Side-chain changes in a minibinder against a SocA-like Panacea domain

The target was an antitoxin SocA-like Panacea domain-containing protein from Bacillota, of which the sequence used may represent a single domain. The site was a largely helical surface near its C-terminal end, with both hydrophobic and charged side chains.

Target sequence: MENTMSVAMALDSMFYEKNGKHMDEMRMHKLMYFTQRESLMYNNEPLFDATFYGWKYGPVLKEVRSEFKKKFGFEDSLNLQSQVSEDTKGLLRRVFDRYGSLSPWKLSALSHEEFSWKMARSGLDYEDNGNVALSLAAMKVDAQRELMNRK

Starting sequence of the 69-residue minibinder: QKYNLDDMTDEQLKKVAELATPLIKKNKKGISEKEILQKVIEAVGKNPDADLEELLKKLEKILEEEDDD

The two are predicted to dock like this:
Amino acid sequence: MENTMSVAMALDSMFYEKNGKHMDEMRMHKLMYFTQRESLMYNNEPLFDATFYGWKYGPVLKEVRSEFKKKFGFEDSLNLQSQVSEDTKGLLRRVFDRYGSLSPWKLSALSHEEFSWKMARSGLDYEDNGNVALSLAAMKVDAQRELMNRK
Amino acid sequence: QKYNLDDMTDEQLKKVAELATPLIKKNKKGISEKEILQKVIEAVGKNPDADLEELLKKLEKILEEEDDD
């Protein structure tokens, strides 16, 4: 199981390599969600131990949000090499190739289709930011649905 | 009490996805995805060993009846 922020830094490194700038917070949250779902799809296990919350604009990792609030992104952390396995790098490449060029609003819209997010929003008004955790079981259902859709 | 996803095995969760996908695709405008998934979860929980084809047909009938209400 990988360290949550090591995964985030690896994703940011891929984004920086392609775009010459660090990833915005919105994209990071959504790519981290899709990364976790990718692991559930092909490895039947979470890639990292973290809880997503069903916020208005899609799943959010509080650890990632905390790091963005303390810093301008990951600029100073870029030289601190994230240490993820070669298998993890391959998984992250797949996620990045599929989702890395999408706009934050498109990623948000895609995340709103996820059953896990919809369940966490159940009983909330539209304007509520929300703070209900996504169920891992619901994310596994979403993972299987995505596998079926890719065929 | 309702059947809870968090109590299901990975095999049951796979069944939920396999049943829900075609039902959501065939869905008419009257039934939300949340309602479809809840019915699927309930059916899988009540019938852990049932054939997927049987469950799908049963669920289609249940969802048609709710659409008519």

All structures and outcomes here came from computational prediction, and none was measured. The binder initially met the target through an N-terminal loop and its first two helices. Each mutant was made from, and compared with, the best design so far, called the baseline. Every change refers to a binder residue.

1. E33->S replaced a glutamate in helix 2 that formed a salt bridge with target K118. Predicted affinity fell sharply, and the change was discarded. No binding arrangement could be modelled with confidence. Serine is short and uncharged, so the loss of the ion pair was the likely cause.

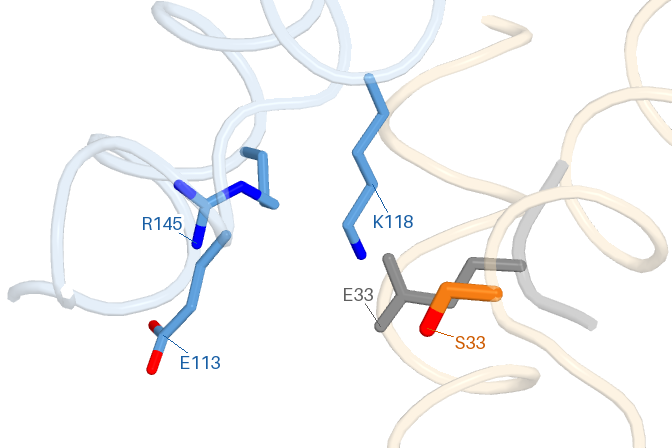
E33->S near target E113, K118 and R145, with the old side chain gray, the new one orange and target residues blue. Throughout, dashed lines are the polar contacts of just the one model drawn; the discussion ignores those that don't recur across predictions.

2. L5->F enlarged a loop residue that lay against target F115, M119 and A138. The predicted effect on binding was downward, and leucine was kept. The mutant could not be placed reliably on the target, perhaps because a rigid ring fitted this patch less well than leucine did.

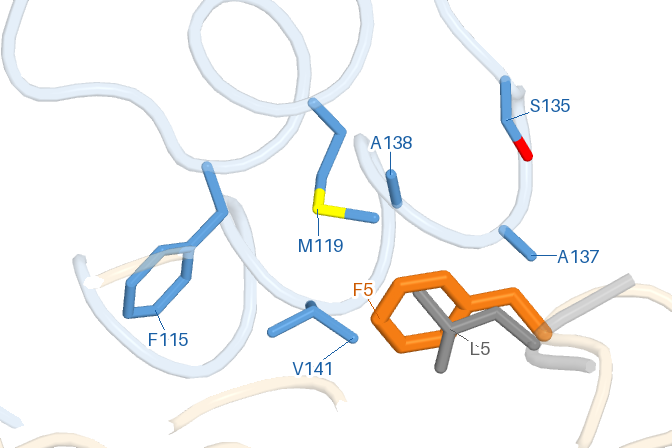
L5->F with target F115, M119, S135, A137, A138 and V141.

3. D6->Q altered the next loop residue, which was hydrogen-bonded to target S135. Relative to the baseline, it seemed to disfavor complex formation in the model and was dropped. The mutant's position was uncertain. Glutamine can also form hydrogen bonds, so aspartate's shorter reach or its charge may have mattered.

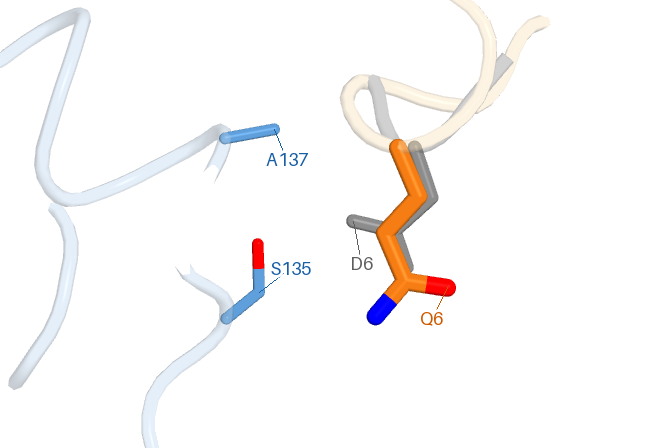
D6->Q with target S135 and A137.

4. L37->N put a polar amide in helix 2, where leucine rested on target F115. Affinity was predicted to be reduced, and the change was set aside. No dependable model of the complex emerged. Asparagine probably offered too little nonpolar surface to the aromatic ring.

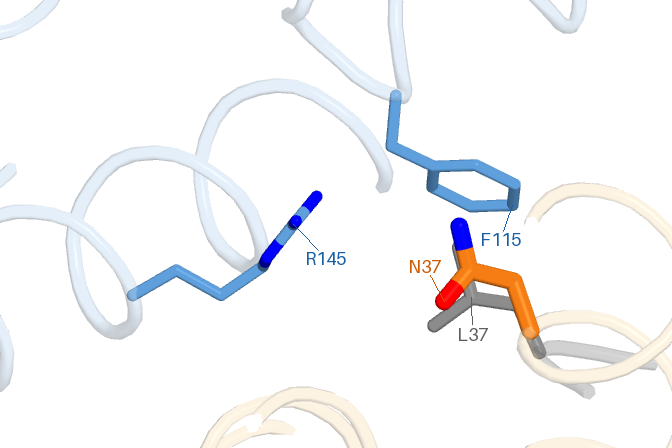
L37->N, laid onto the earlier design's pose, with target F115 and R145.

5. A17->V added two methyl groups to a helix 1 residue in contact with target Q144. The computed direction for binding was downward, so alanine stayed. The binder's placement became doubtful. Valine may have crowded a close approach between helices, and it is also a poorer helix former.

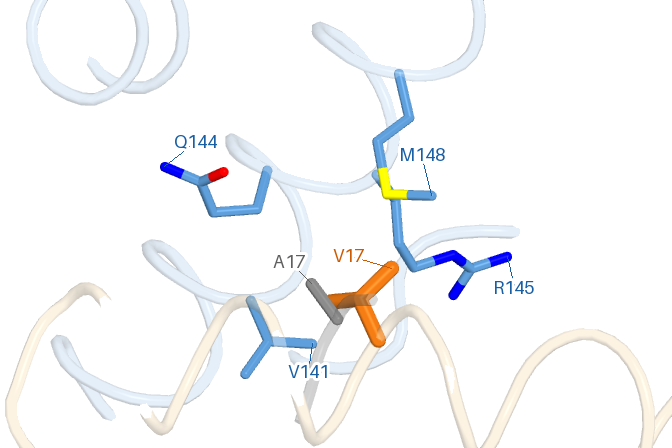
A17->V with target V141, Q144, R145 and M148.

6. L37->F substituted an aromatic ring for the leucine that touched target F115. The prediction favored complex formation, and this mutant became the baseline. F37 kept the contact with F115 and also reached target R145. Together with the asparagine result, this suggested that the position rewarded a broad nonpolar surface, which can lie against both a ring and an arginine side chain.

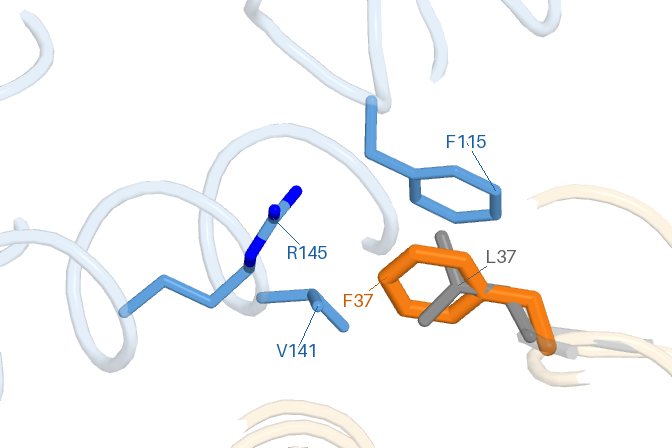
L37->F with target F115, V141 and R145.

7. L13->I shifted the branch point of a helix 1 side chain lying against target A137, K140 and V141. Modelled affinity improved, and the change was carried forward. I13 touched the same three residues, while binder L5 gained a contact with target V141. The new shape may have let the loop and helix settle more closely around that valine.

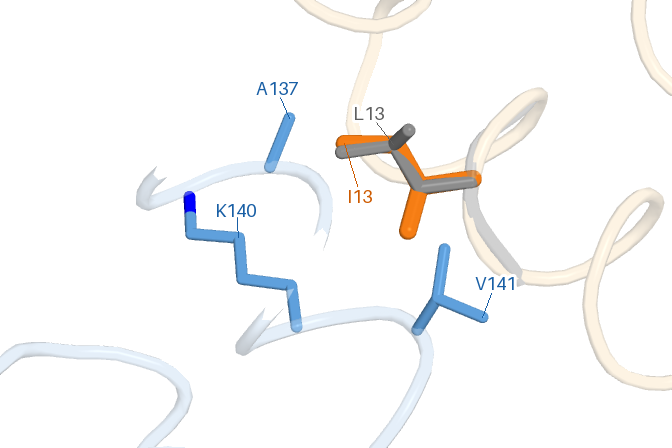
L13->I with target A137, K140 and V141.

8. K34->L replaced a helix 2 lysine that was hydrogen-bonded to target S122. Predicted binding moved upward, and leucine joined F37 and I13 in the baseline. L34 lay against target F115, M119 and S122. Covering more of this largely hydrophobic patch apparently outweighed the lost hydrogen bond.

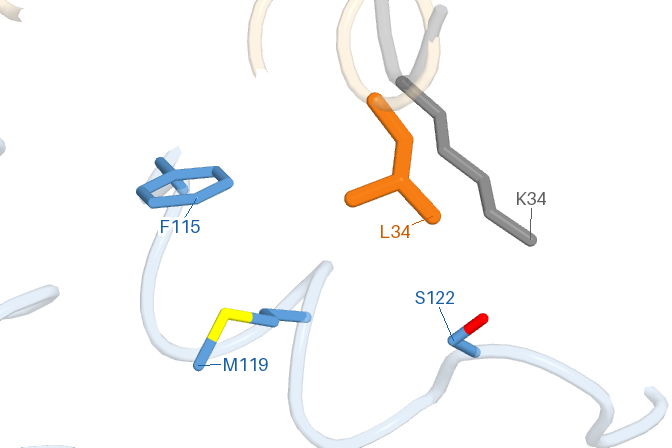
K34->L with target F115, M119 and S122.

9. Q38->M changed a helix 2 residue that had no consistent contact with the target. In the model it left complex formation about the same, and it was not adopted. M38 did reach target M119, but this contact may have been too peripheral to help.

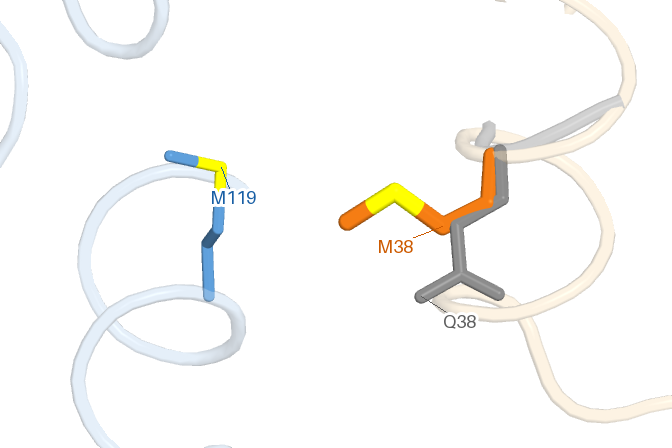
Q38->M with target M119.

10. K39->R exchanged one basic residue for another at a helix 2 position without lasting target contacts. Expected affinity was essentially unchanged, and the baseline stood. Arginine also stayed clear of the target, which probably explained the lack of effect.

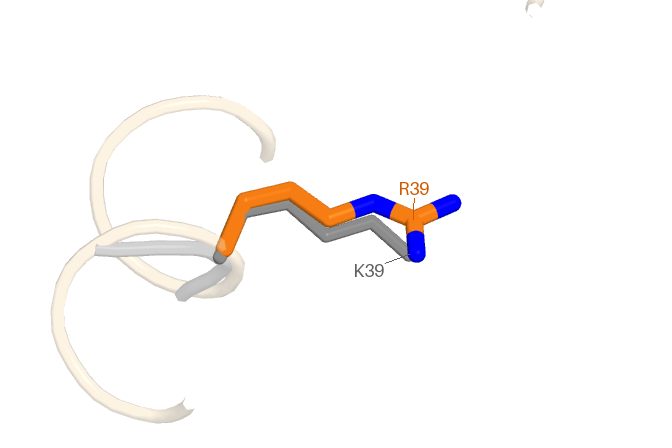
K39->R, with no target residue close enough to be drawn.

11. K14->W placed a large aromatic group in helix 1, where the baseline's lysine only grazed target Q144. Predicted binding went steeply downward, and lysine was retained. Tryptophan likewise made only a glancing contact with Q144, so the contacts did not explain the loss.

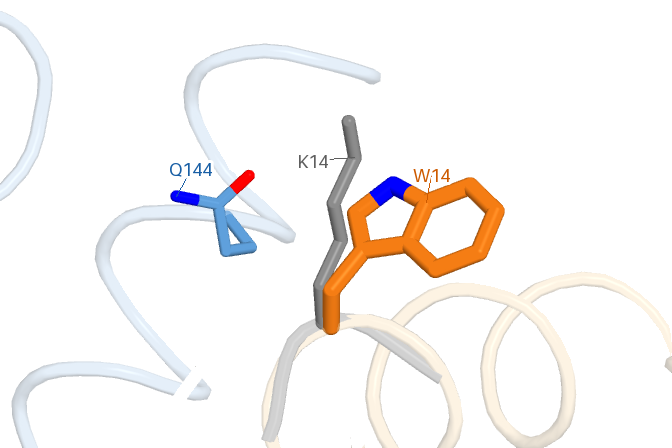
K14->W with target Q144.

12. A17->I introduced a larger branched side chain at the alanine facing target Q144. It was predicted to disfavor complex formation strongly and was rejected. As with valine, no reliable arrangement of the complex was found. Both results suggested limited room here, although branching close to the backbone could not be separated from size as the cause.

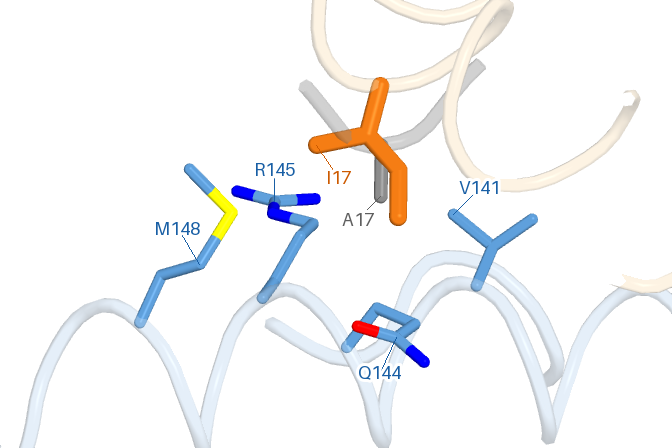
A17->I with target V141, Q144, R145 and M148.

13. D68->K reversed a charge in the C-terminal loop, where aspartate had no persistent target contact. Computed affinity stayed about level, and the change was not kept. Lysine found no steady partner either, consistent with a position outside the interface.

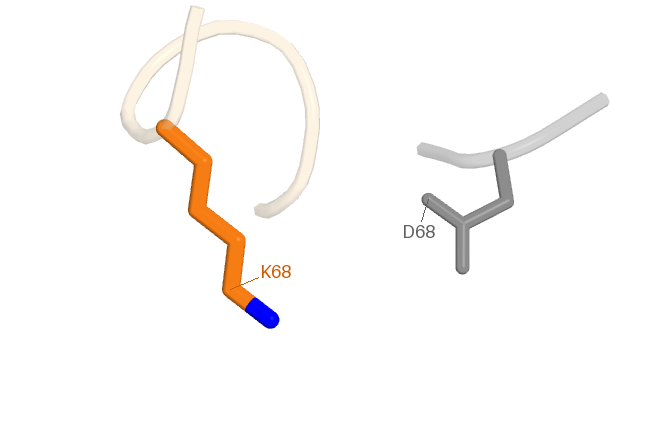
D68->K, with the old binder laid onto the new pose and no target residue close enough to be drawn.

14. L5->F was tried again in the current baseline, where leucine touched target F115, A137, A138 and V141. The predicted direction for binding was downward, and leucine remained. This time the mutant could be placed, with F5 keeping all four partners and adding target M119. Since phenylalanine did worse in both backgrounds, fit probably mattered more here than touching additional residues.

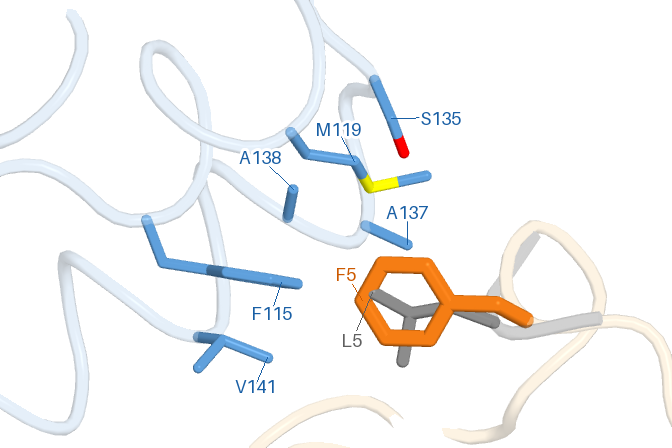
L5->F in the later baseline, with target F115, M119, S135, A137, A138 and V141.

15. E18->M removed the charge from a helix 1 residue lying against target M148. Modelled complex formation was largely unaffected, so glutamate stayed. Methionine preserved the contact, suggesting that a side chain of similar reach could serve with or without a charge.

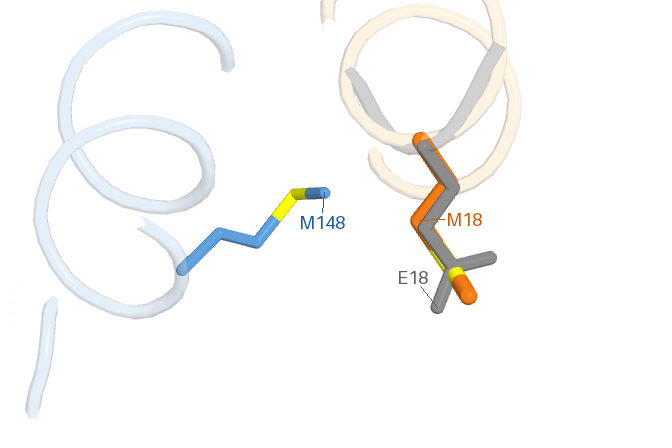
E18->M with target M148.

16. E18->D shortened the same glutamate beside target M148 by one methylene group. Predicted affinity was reduced, and the change was discarded. Aspartate kept the charge but only brushed M148. Read alongside the methionine mutant, this pointed to length as the useful property, though aspartate's lower helix propensity may have contributed.

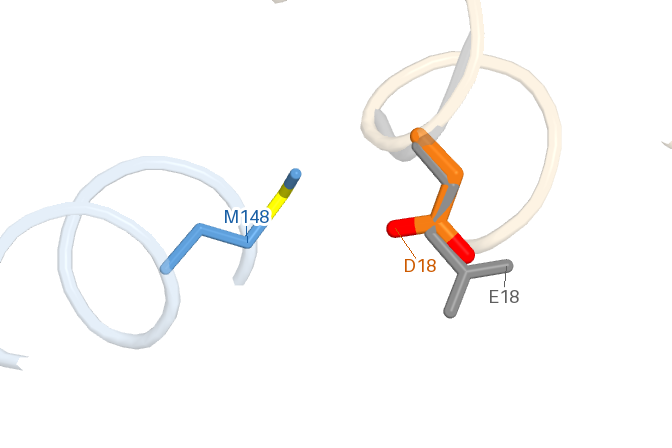
E18->D with target M148.

17. V16->I added one carbon to a helix 1 residue in contact with target V141. Predicted binding showed no clear movement either way, and valine was retained. Isoleucine met the same partner, so the extra bulk seemed to be tolerated without benefit.

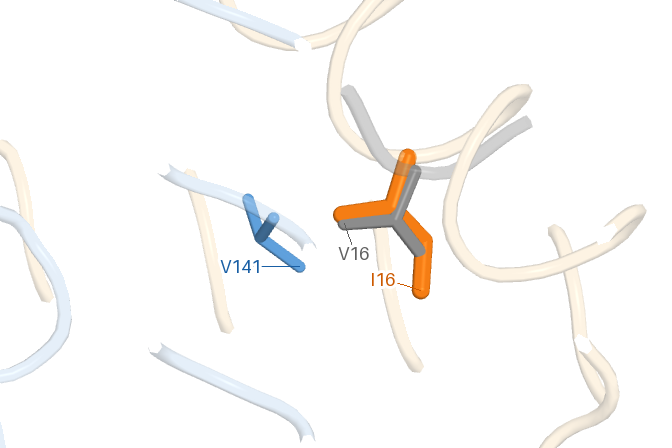
V16->I with target V141.

The best design overall was the baseline established by mutant 8, carrying L13->I/K34->L/L37->F. It was predicted to bind far better than the starting design, and its interface was modelled with confidence.

Final sequence: QKYNLDDMTDEQIKKVAELATPLIKKNKKGISELEIFQKVIEAVGKNPDADLEELLKKLEKILEEEDDD

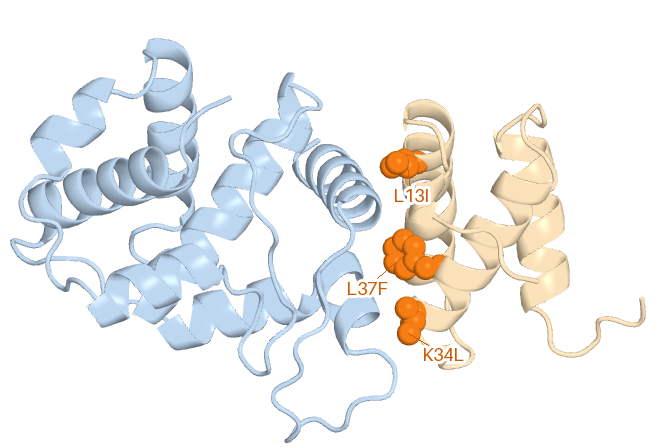
The whole final complex, with the target pale blue, the binder pale orange and the side chains that differ from the start as orange spheres.

The predictions favored a binder that covered the target's hydrophobic surface around F115, M119 and V141 with well-fitted nonpolar side chains. On the binder, this meant leucine at 5 and 34, isoleucine at 13, valine or isoleucine at 16, and phenylalanine at 37, where the ring touched target F115, V141 and R145. Along helix 1, they favored a small alanine at 17 against target Q144 and a long side chain, glutamate or methionine, at 18 against target M148.

Among the polar contacts, the predictions favored keeping binder E33 paired with target K118 and binder D6 with target S135. Binder D10, which bonded to target N44 and K140, and binder T21, which touched target M148, also belonged to the final interface but were never varied. The changes to avoid, by the same predictions, were aromatic bulk at binder positions 5 and 14, larger branched residues at 17, a shorter side chain at 18, asparagine at 37, and removal of the acidic groups at 6 and 33. The changes tried at 38, 39 and 68 offered no predicted advantage.